Antibody Fv variants against a DUF5071 domain-containing protein

The target is a DUF5071 domain-containing protein: MDIRELIPKHKKDFESIEKLKTLDLEELKLILPELLEWLQDMNWPIAREIQTILLHFPEDLTPHIRRIFRTSDGEWKYWILYSLLTDLPKHILIDLKPDLERINNYPTEDEKSSDLKYIVEDLLQRLE

The starting Fv, with heavy chain (HC) and light chain (LC) each numbered sequentially: VH: EVQLVQSGAEVKKPGESLKISCKGSGYNLLHYYIGWVRQMPGKGLEWMGIIRILPSKIRYSPSFQGQVTISADKSITTAYLQWSSLKASDTAMYYCARLLGQGYLAYWGQGTLVTVSS VL: DIVMTQTPLSSPVTLGQPASISCRSSQSLLDSFGSTYLSWLQQRPGQPPRLLIYDVSDRFSGVPDRFSGSGAGTDFTLKISRVEAEDVGVYYCMQSLQYPWTFGGGTKVEIK

This is the structural model for those sequences.
């Protein structure tokens, strides 16, 4: 089976969600970037299911999270901070500390517009 | 279970300002979409706009753009609908509603009756 | 703007009999991902609106199964299989595919 066929096709694709739950980490690694695109708005029907799947593999998320932080999509960055980073174990979250410090000290315009500072300060305080 | 609580009825004169509020009962609205709906006396429903407090997103119906201000105070997780100068034609019932997902007005406040008369 | 047209404007119904309300949109409510952004609201006399049906046919929590929605594209129907006294009120269809979101003009259901 081509794993890429299990990437959700629309906001209500719970059929694909049920199939994704049967995959192991090595299979899911191949489509993590595509799954993360479904966290662009936590109000999307399948977004919470995708969040739950991704948090089973917290160690593998950080390179992809850094890539999202380099985009100009402040709303997506907010939802990634809110949905994933708030629930990451500290030993994983600390790997993202430089990225959190950059957002806190040198926010881009999209990061200012989406008001990331509150949640980034909270995450940084947890690492102190 | 889930409810929205709106501020109480208002009786105002033309030219006065007004700010009415919408807040979650027993939960905060911070990440939900909240819609504002007008119902003029004896009339149907009119969508005025939506807000998501954080990350901030506000959209107005063209009919209400520049006529009202939709805003929020994120520290108390409260959404607002505001007029700088009321007109008699603003007399109506105003509802807030929390969306189910992105597109369905699912959880309604009790309404705020605004009466504007000289 | 997408225009929503409801018929009939008034539906007097004998208690225990079915009622059917039609809603027509000026363009398709289907998005590129296969979702149709059509919902039905009920407003009982003196009360706020209440969501009955979303996504054409999905009943909202707490809505009795005598309410059903159907349709596709531009033509949609709300049915009440056996009208009860508490069903008196005004029913609205609504589209939320694109801004501005728009409502139908309403259908008053009353007992005759």

All structures and outcomes here come from a prediction model, not from laboratory measurement.

Q: The starting design is the reference. Its HC His31 makes a backbone hydrogen bond with target Asn43, hydrogen-bonds to Tyr78 and rests against Tyr78, Trp79 and Tyr82. HC Leu54 meets target Tyr78 and Asp115, and HC Tyr104 grazes target Lys12. What do HC H31Y, L54V and Y104E do together?

A: They are predicted to diminish binding sharply. The mutant cannot be placed reliably on the target, so there are no new contacts to read. Tyrosine may fit the histidine's aromatic niche poorly, though no substitution is isolated.

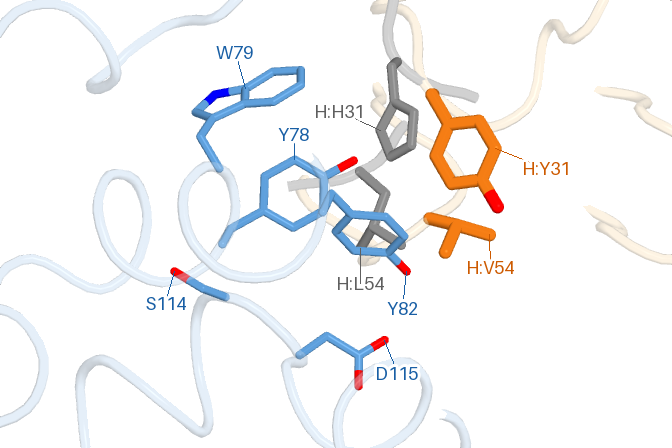
HC H31Y and L54V near target Tyr78, Trp79 and Asp115, with old side chains gray, new ones orange and target residues blue. Throughout, dashed lines are the polar contacts of just the one model drawn; a bond that most other predictions lack is treated as absent in the text.

Q: HC Arg52 forms salt bridges with target Asp41 and Glu75 and lies against Trp79. HC Gly101 brushes target Asn43, and LC Ser35 brushes target Lys12. How do HC R52Y, HC G101H and LC S35R fare?

A: The complex is predicted to be greatly destabilized, with no dependable arrangement. Tyrosine cannot supply a positive charge between the target's acids, which is one plausible cause.

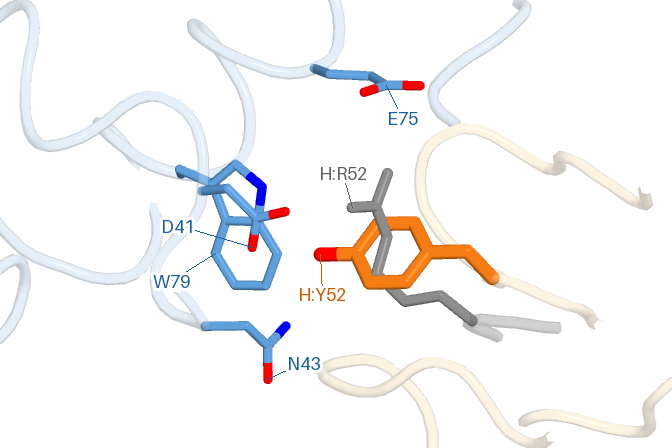
HC R52Y overlaid on the reference pose, with target Asp41, Glu75 and Trp79.

Q: HC His31 sits among the target's aromatic rings, while HC Gly101 just reaches target Asn43. What follows from HC H31G with G101Y?

A: Predicted binding diminishes steeply, and the Fv's position becomes uncertain. Glycine gives up the histidine's ring, and tyrosine may crowd CDR-H3; either could be responsible.

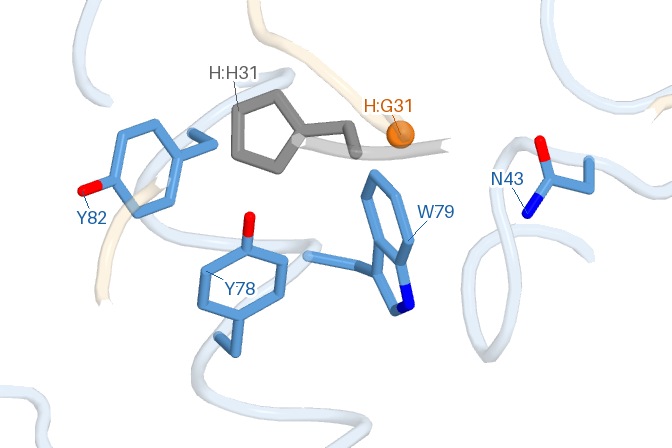
HC H31G beside target Asn43, Tyr78, Trp79 and Tyr82.

Q: HC Pro55 nestles against target Glu75, Tyr78 and Trp79, and LC Ser35 skims target Lys12. What about HC P55V with LC S35E?

A: This pair is predicted to destabilize the complex severely, leaving no clear docking. Proline restricts the backbone, so valine may fail to hold CDR-H2 in shape despite its similar size.

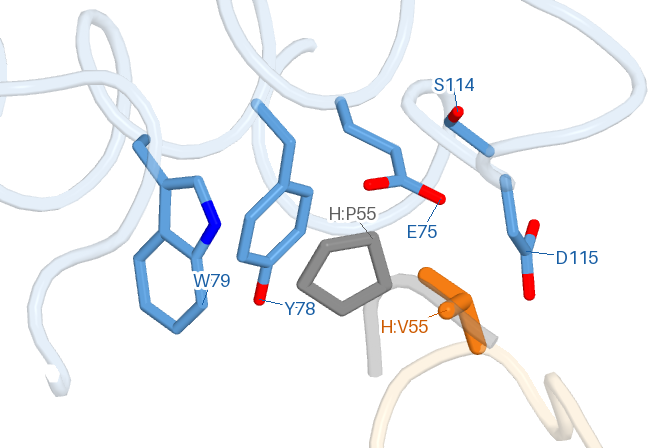
HC P55V overlaid on the reference pose, with target Glu75, Tyr78 and Trp79.

Q: HC Arg52 pairs with target Asp41 and Glu75, and LC Phe33 leans on target His10. What is the effect of HC R52N with LC F33E?

A: Binding is predicted to diminish greatly, and no trustworthy placement emerges. Asparagine lacks arginine's reach and charge, while glutamate lacks a ring, so both sites probably suffer.

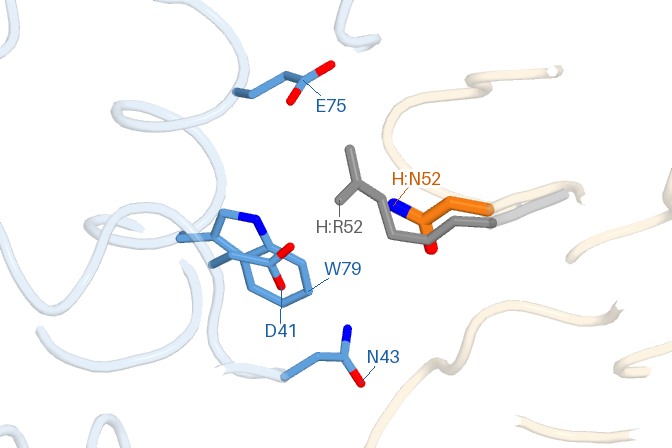
HC R52N overlaid on the reference pose, with target Asp41, Glu75 and Trp79.

Q: HC His31 and Pro55 both touch target Tyr78 and Trp79. What happens with HC H31A and P55L?

A: Strong destabilization is predicted, without a settled binding mode. Shrinking one side chain and enlarging the other may spoil the fit to these rings, even though both replacements are nonpolar.

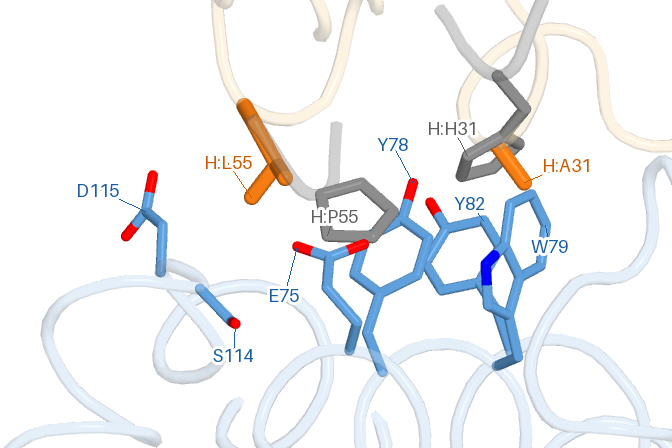
HC H31A and P55L near target Tyr78, Trp79 and Tyr82.

Q: HC Leu54 and Pro55 lie against target Tyr78, and HC Gly101 is at the edge of target Asn43. How do HC L54Q, P55S and G101E compare with the reference?

A: They are predicted to diminish binding drastically, and the new contacts cannot be resolved. Polar side chains may cover the target's aromatic surface poorly, although losing the glycine could also matter.

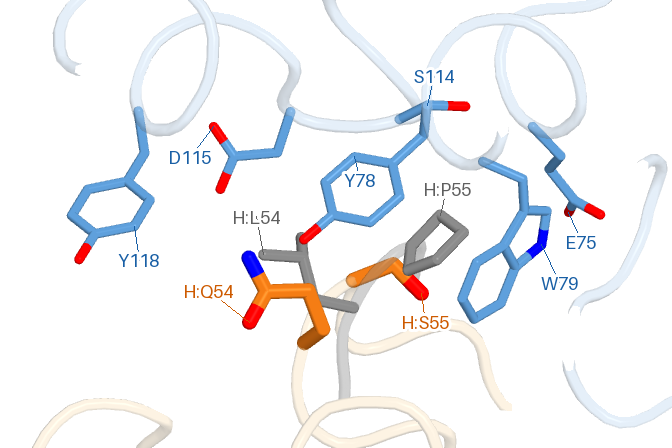
HC L54Q and P55S overlaid on the reference pose, with target Tyr78, Trp79 and Asp115.

Q: HC Tyr32, HC Tyr104 and LC Tyr37 make glancing contact with target Asn43, Lys12 and Lys11, respectively. What do HC Y32K, HC Y104F and LC Y37W bring?

A: The mutant is predicted to destabilize the complex, so the starting design remains the reference. The contacts stay faint, with LC Trp37 now grazing target Lys12, and do not explain the loss.

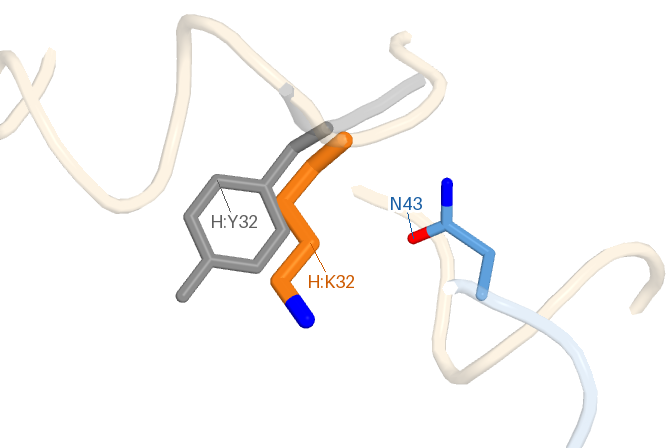
HC Y32K beside target Asn43.

Q: HC Leu100 has no lasting contact with the target, and HC Tyr104 only brushes target Lys12. What comes of HC L100S with Y104E?

A: They are predicted to boost binding greatly, and this mutant becomes the reference. Neither new residue touches the target consistently, so contacts offer no explanation. Glutamate may suit the nearby target lysines, or serine may help CDR-H3 settle. HC Y104E also appears in the first mutant, so a group's outcome is no verdict on each member.

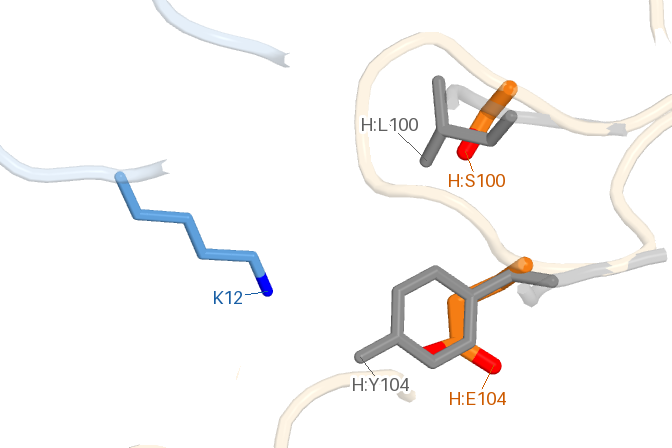
HC Y104E and L100S with target Lys12.

Q: In this reference, HC Arg52 still bridges target Asp41 and Glu75, and HC Leu54 rests on target Tyr78. How do HC R52K and L54N fare?

A: The complex is predicted to be heavily destabilized, with no reliable geometry. Lysine keeps the charge but may not span both acids as arginine's broad guanidinium group does. Losing leucine's nonpolar surface is another possible cause.

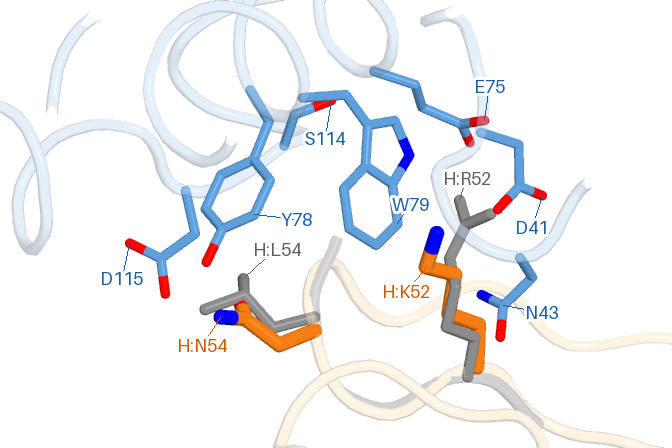
HC R52K and L54N overlaid on the reference pose, with target Asp41, Glu75 and Tyr78.

Q: HC His31 hydrogen-bonds to target Asn43 and Tyr78, and HC Gly101 skims target Asn43 and Pro45. What about HC H31F with G101Y?

A: Severe destabilization is predicted, with no credible placement. Phenylalanine keeps a ring but cannot hydrogen-bond through it as histidine can, and tyrosine may not fit where glycine sits.

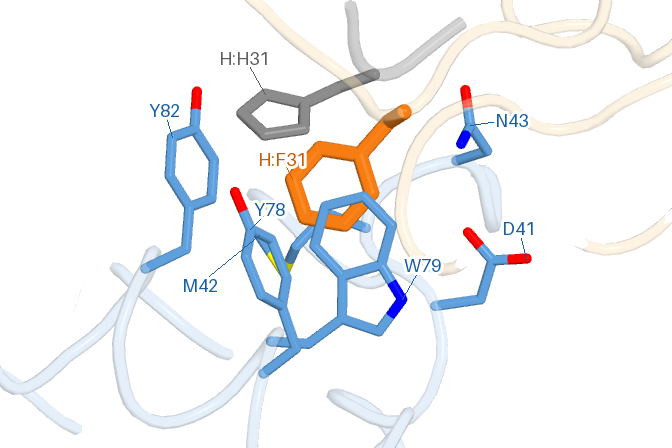
HC H31F overlaid on the reference pose, with target Asn43, Tyr78 and Trp79.

Q: HC His31 and Leu54 both contact target Tyr78, and LC Asp55 forms a salt bridge with target Lys12. What do HC H31Y, HC L54I and LC D55Y do?

A: Predicted binding is sharply diminished, and the Fv finds no definite position, so the reference stays. A poorer fit at the target's aromatic patch and removal of the lysine's acidic partner are both reasonable suspects.

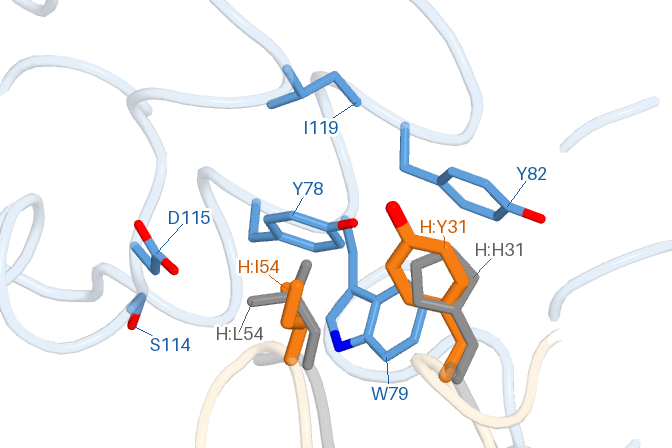
HC H31Y and L54I overlaid on the reference pose, with target Tyr78, Trp79 and Tyr82.

Q: HC Gly103 and LC Leu30 make no regular target contact, and LC Ser35 grazes target Lys12. What follows from HC G103D, LC L30Q and LC S35N?

A: They are predicted to boost binding, and all three enter the reference. HC Asp103 forms a salt bridge with target Lys12, LC Asn35 hydrogen-bonds to target His10, and LC Gln30 makes no lasting contact. HC Gln102 also gains hydrogen bonds to target Lys11, Asp41 and Trp44. Acidic and polar partners probably suit the target's basic loop.

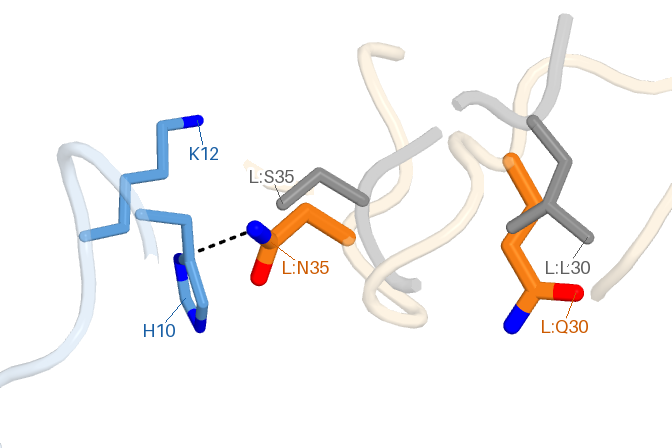
LC S35N and L30Q with target His10 and Lys12.

Q: HC Gln102 hydrogen-bonds to target Lys11, Asp41 and Trp44, and LC Phe33 lies against target Lys9 and His10. What do HC Q102T and LC F33Y bring?

A: They are predicted to stabilize the complex, and both are carried forward. HC Thr102 keeps only the bond to target Lys11 and leans on Asn43, while LC Tyr33 adds a hydrogen bond to the backbone of target Lys9. HC Asp103 switches from target Lys12 to Lys11, and HC Pro55 reaches target Ser114. These gains may outweigh the lost bonds.

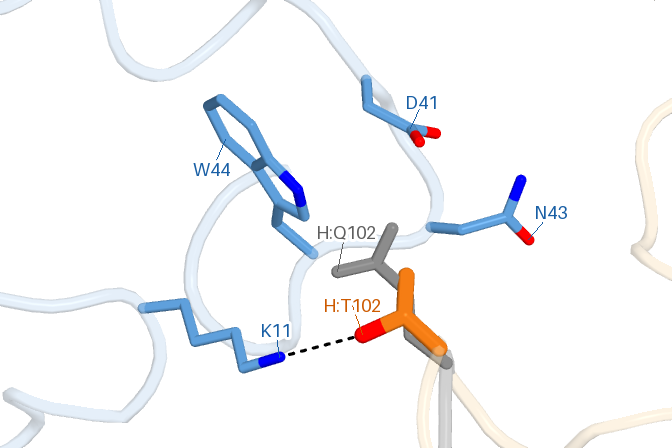
HC Q102T among target Lys11, Asp41, Asn43 and Trp44.

Q: HC Tyr32 brushes target Asn43, and HC Lys57 now forms a salt bridge with target Glu75. How do HC Y32T and K57V fare?

A: Predicted binding diminishes. HC Thr32 still brushes target Asn43, but HC Val57 hardly reaches target Glu75, which suggests that the lost charge pair may contribute.

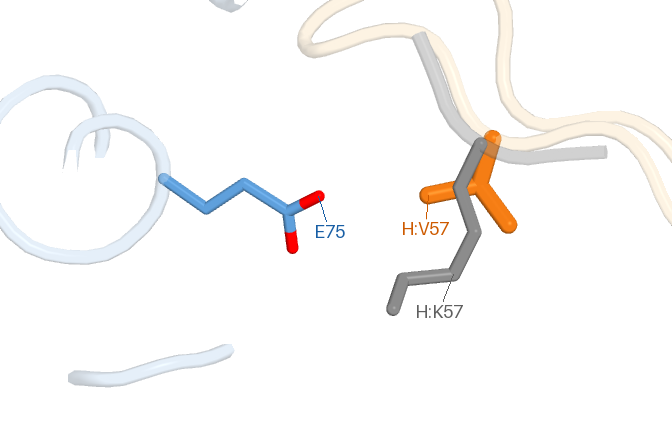
HC K57V beside target Glu75.

Q: HC Lys57 pairs with target Glu75, and LC Tyr37 rests on target Lys11. What about HC K57H with LC Y37D?

A: The complex is predicted to be destabilized. HC His57, shorter and mostly neutral, only grazes target Glu75, and LC Asp37 has no steady partner. Either loss could contribute.

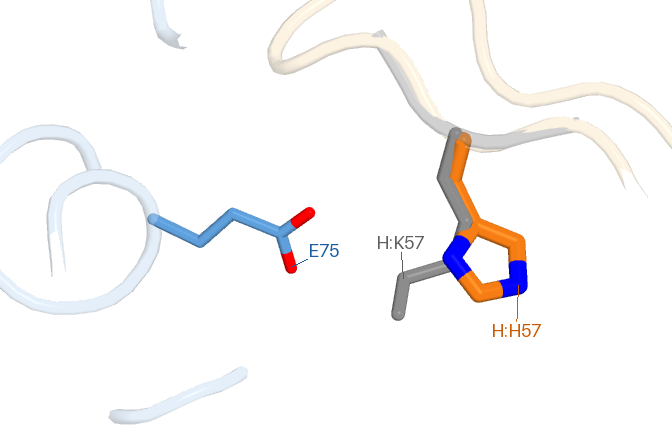
HC K57H beside target Glu75.

Q: HC Pro55 touches target Glu75, Tyr78, Trp79 and Ser114, and LC Asn35 hydrogen-bonds to target His10. What do HC P55N and LC N35H do?

A: They are predicted to diminish binding greatly, leaving the docking uncertain. As in every mutant lacking this proline, altered loop shape or packing is a plausible cause.

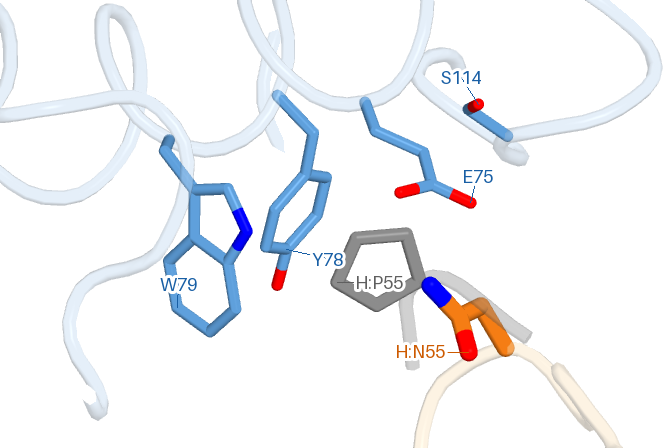
HC P55N overlaid on the reference pose, with target Glu75, Tyr78, Trp79 and Ser114.

The best design carries HC L100S, Q102T, G103D and Y104E with LC L30Q, F33Y and S35N, which together are predicted to boost binding greatly over the start: VH: EVQLVQSGAEVKKPGESLKISCKGSGYNLLHYYIGWVRQMPGKGLEWMGIIRILPSKIRYSPSFQGQVTISADKSITTAYLQWSSLKASDTAMYYCARLSGTDELAYWGQGTLVTVSS VL: DIVMTQTPLSSPVTLGQPASISCRSSQSLQDSYGNTYLSWLQQRPGQPPRLLIYDVSDRFSGVPDRFSGSGAGTDFTLKISRVEAEDVGVYYCMQSLQYPWTFGGGTKVEIK

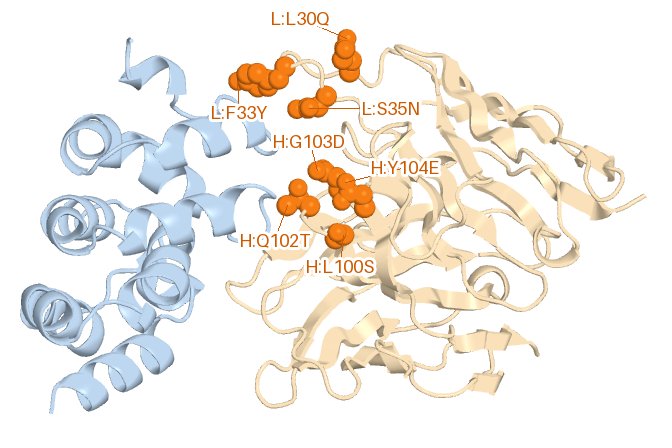
The final complex, with the target pale blue, the binder pale orange and side chains that differ from the start as orange spheres.

The predictions favor the hydrogen-bonding ring of HC His31 and the nonpolar HC Leu54 and Pro55 against the target's aromatic patch around Tyr78, and HC Tyr33 hydrogen-bonding to target Asp41. They favor positive partners for the target's acids: HC Arg52 for Asp41 and Glu75, HC Lys57 for Glu75, and HC Lys74 for Asp115.

Along the target's basic loop, they favor acids and hydrogen-bonding groups. In the best design, HC Asp103 pairs with target Lys11, HC Glu104 and LC Asp55 pair with target Lys12, and HC Thr102 and LC Tyr33, Asn35 and Tyr37 add hydrogen bonds or packing. The predictions disfavor replacing HC His31, Arg52, Leu54, Pro55 or Gly101, or removing the charge of HC Lys57, though each is tested only alongside other substitutions.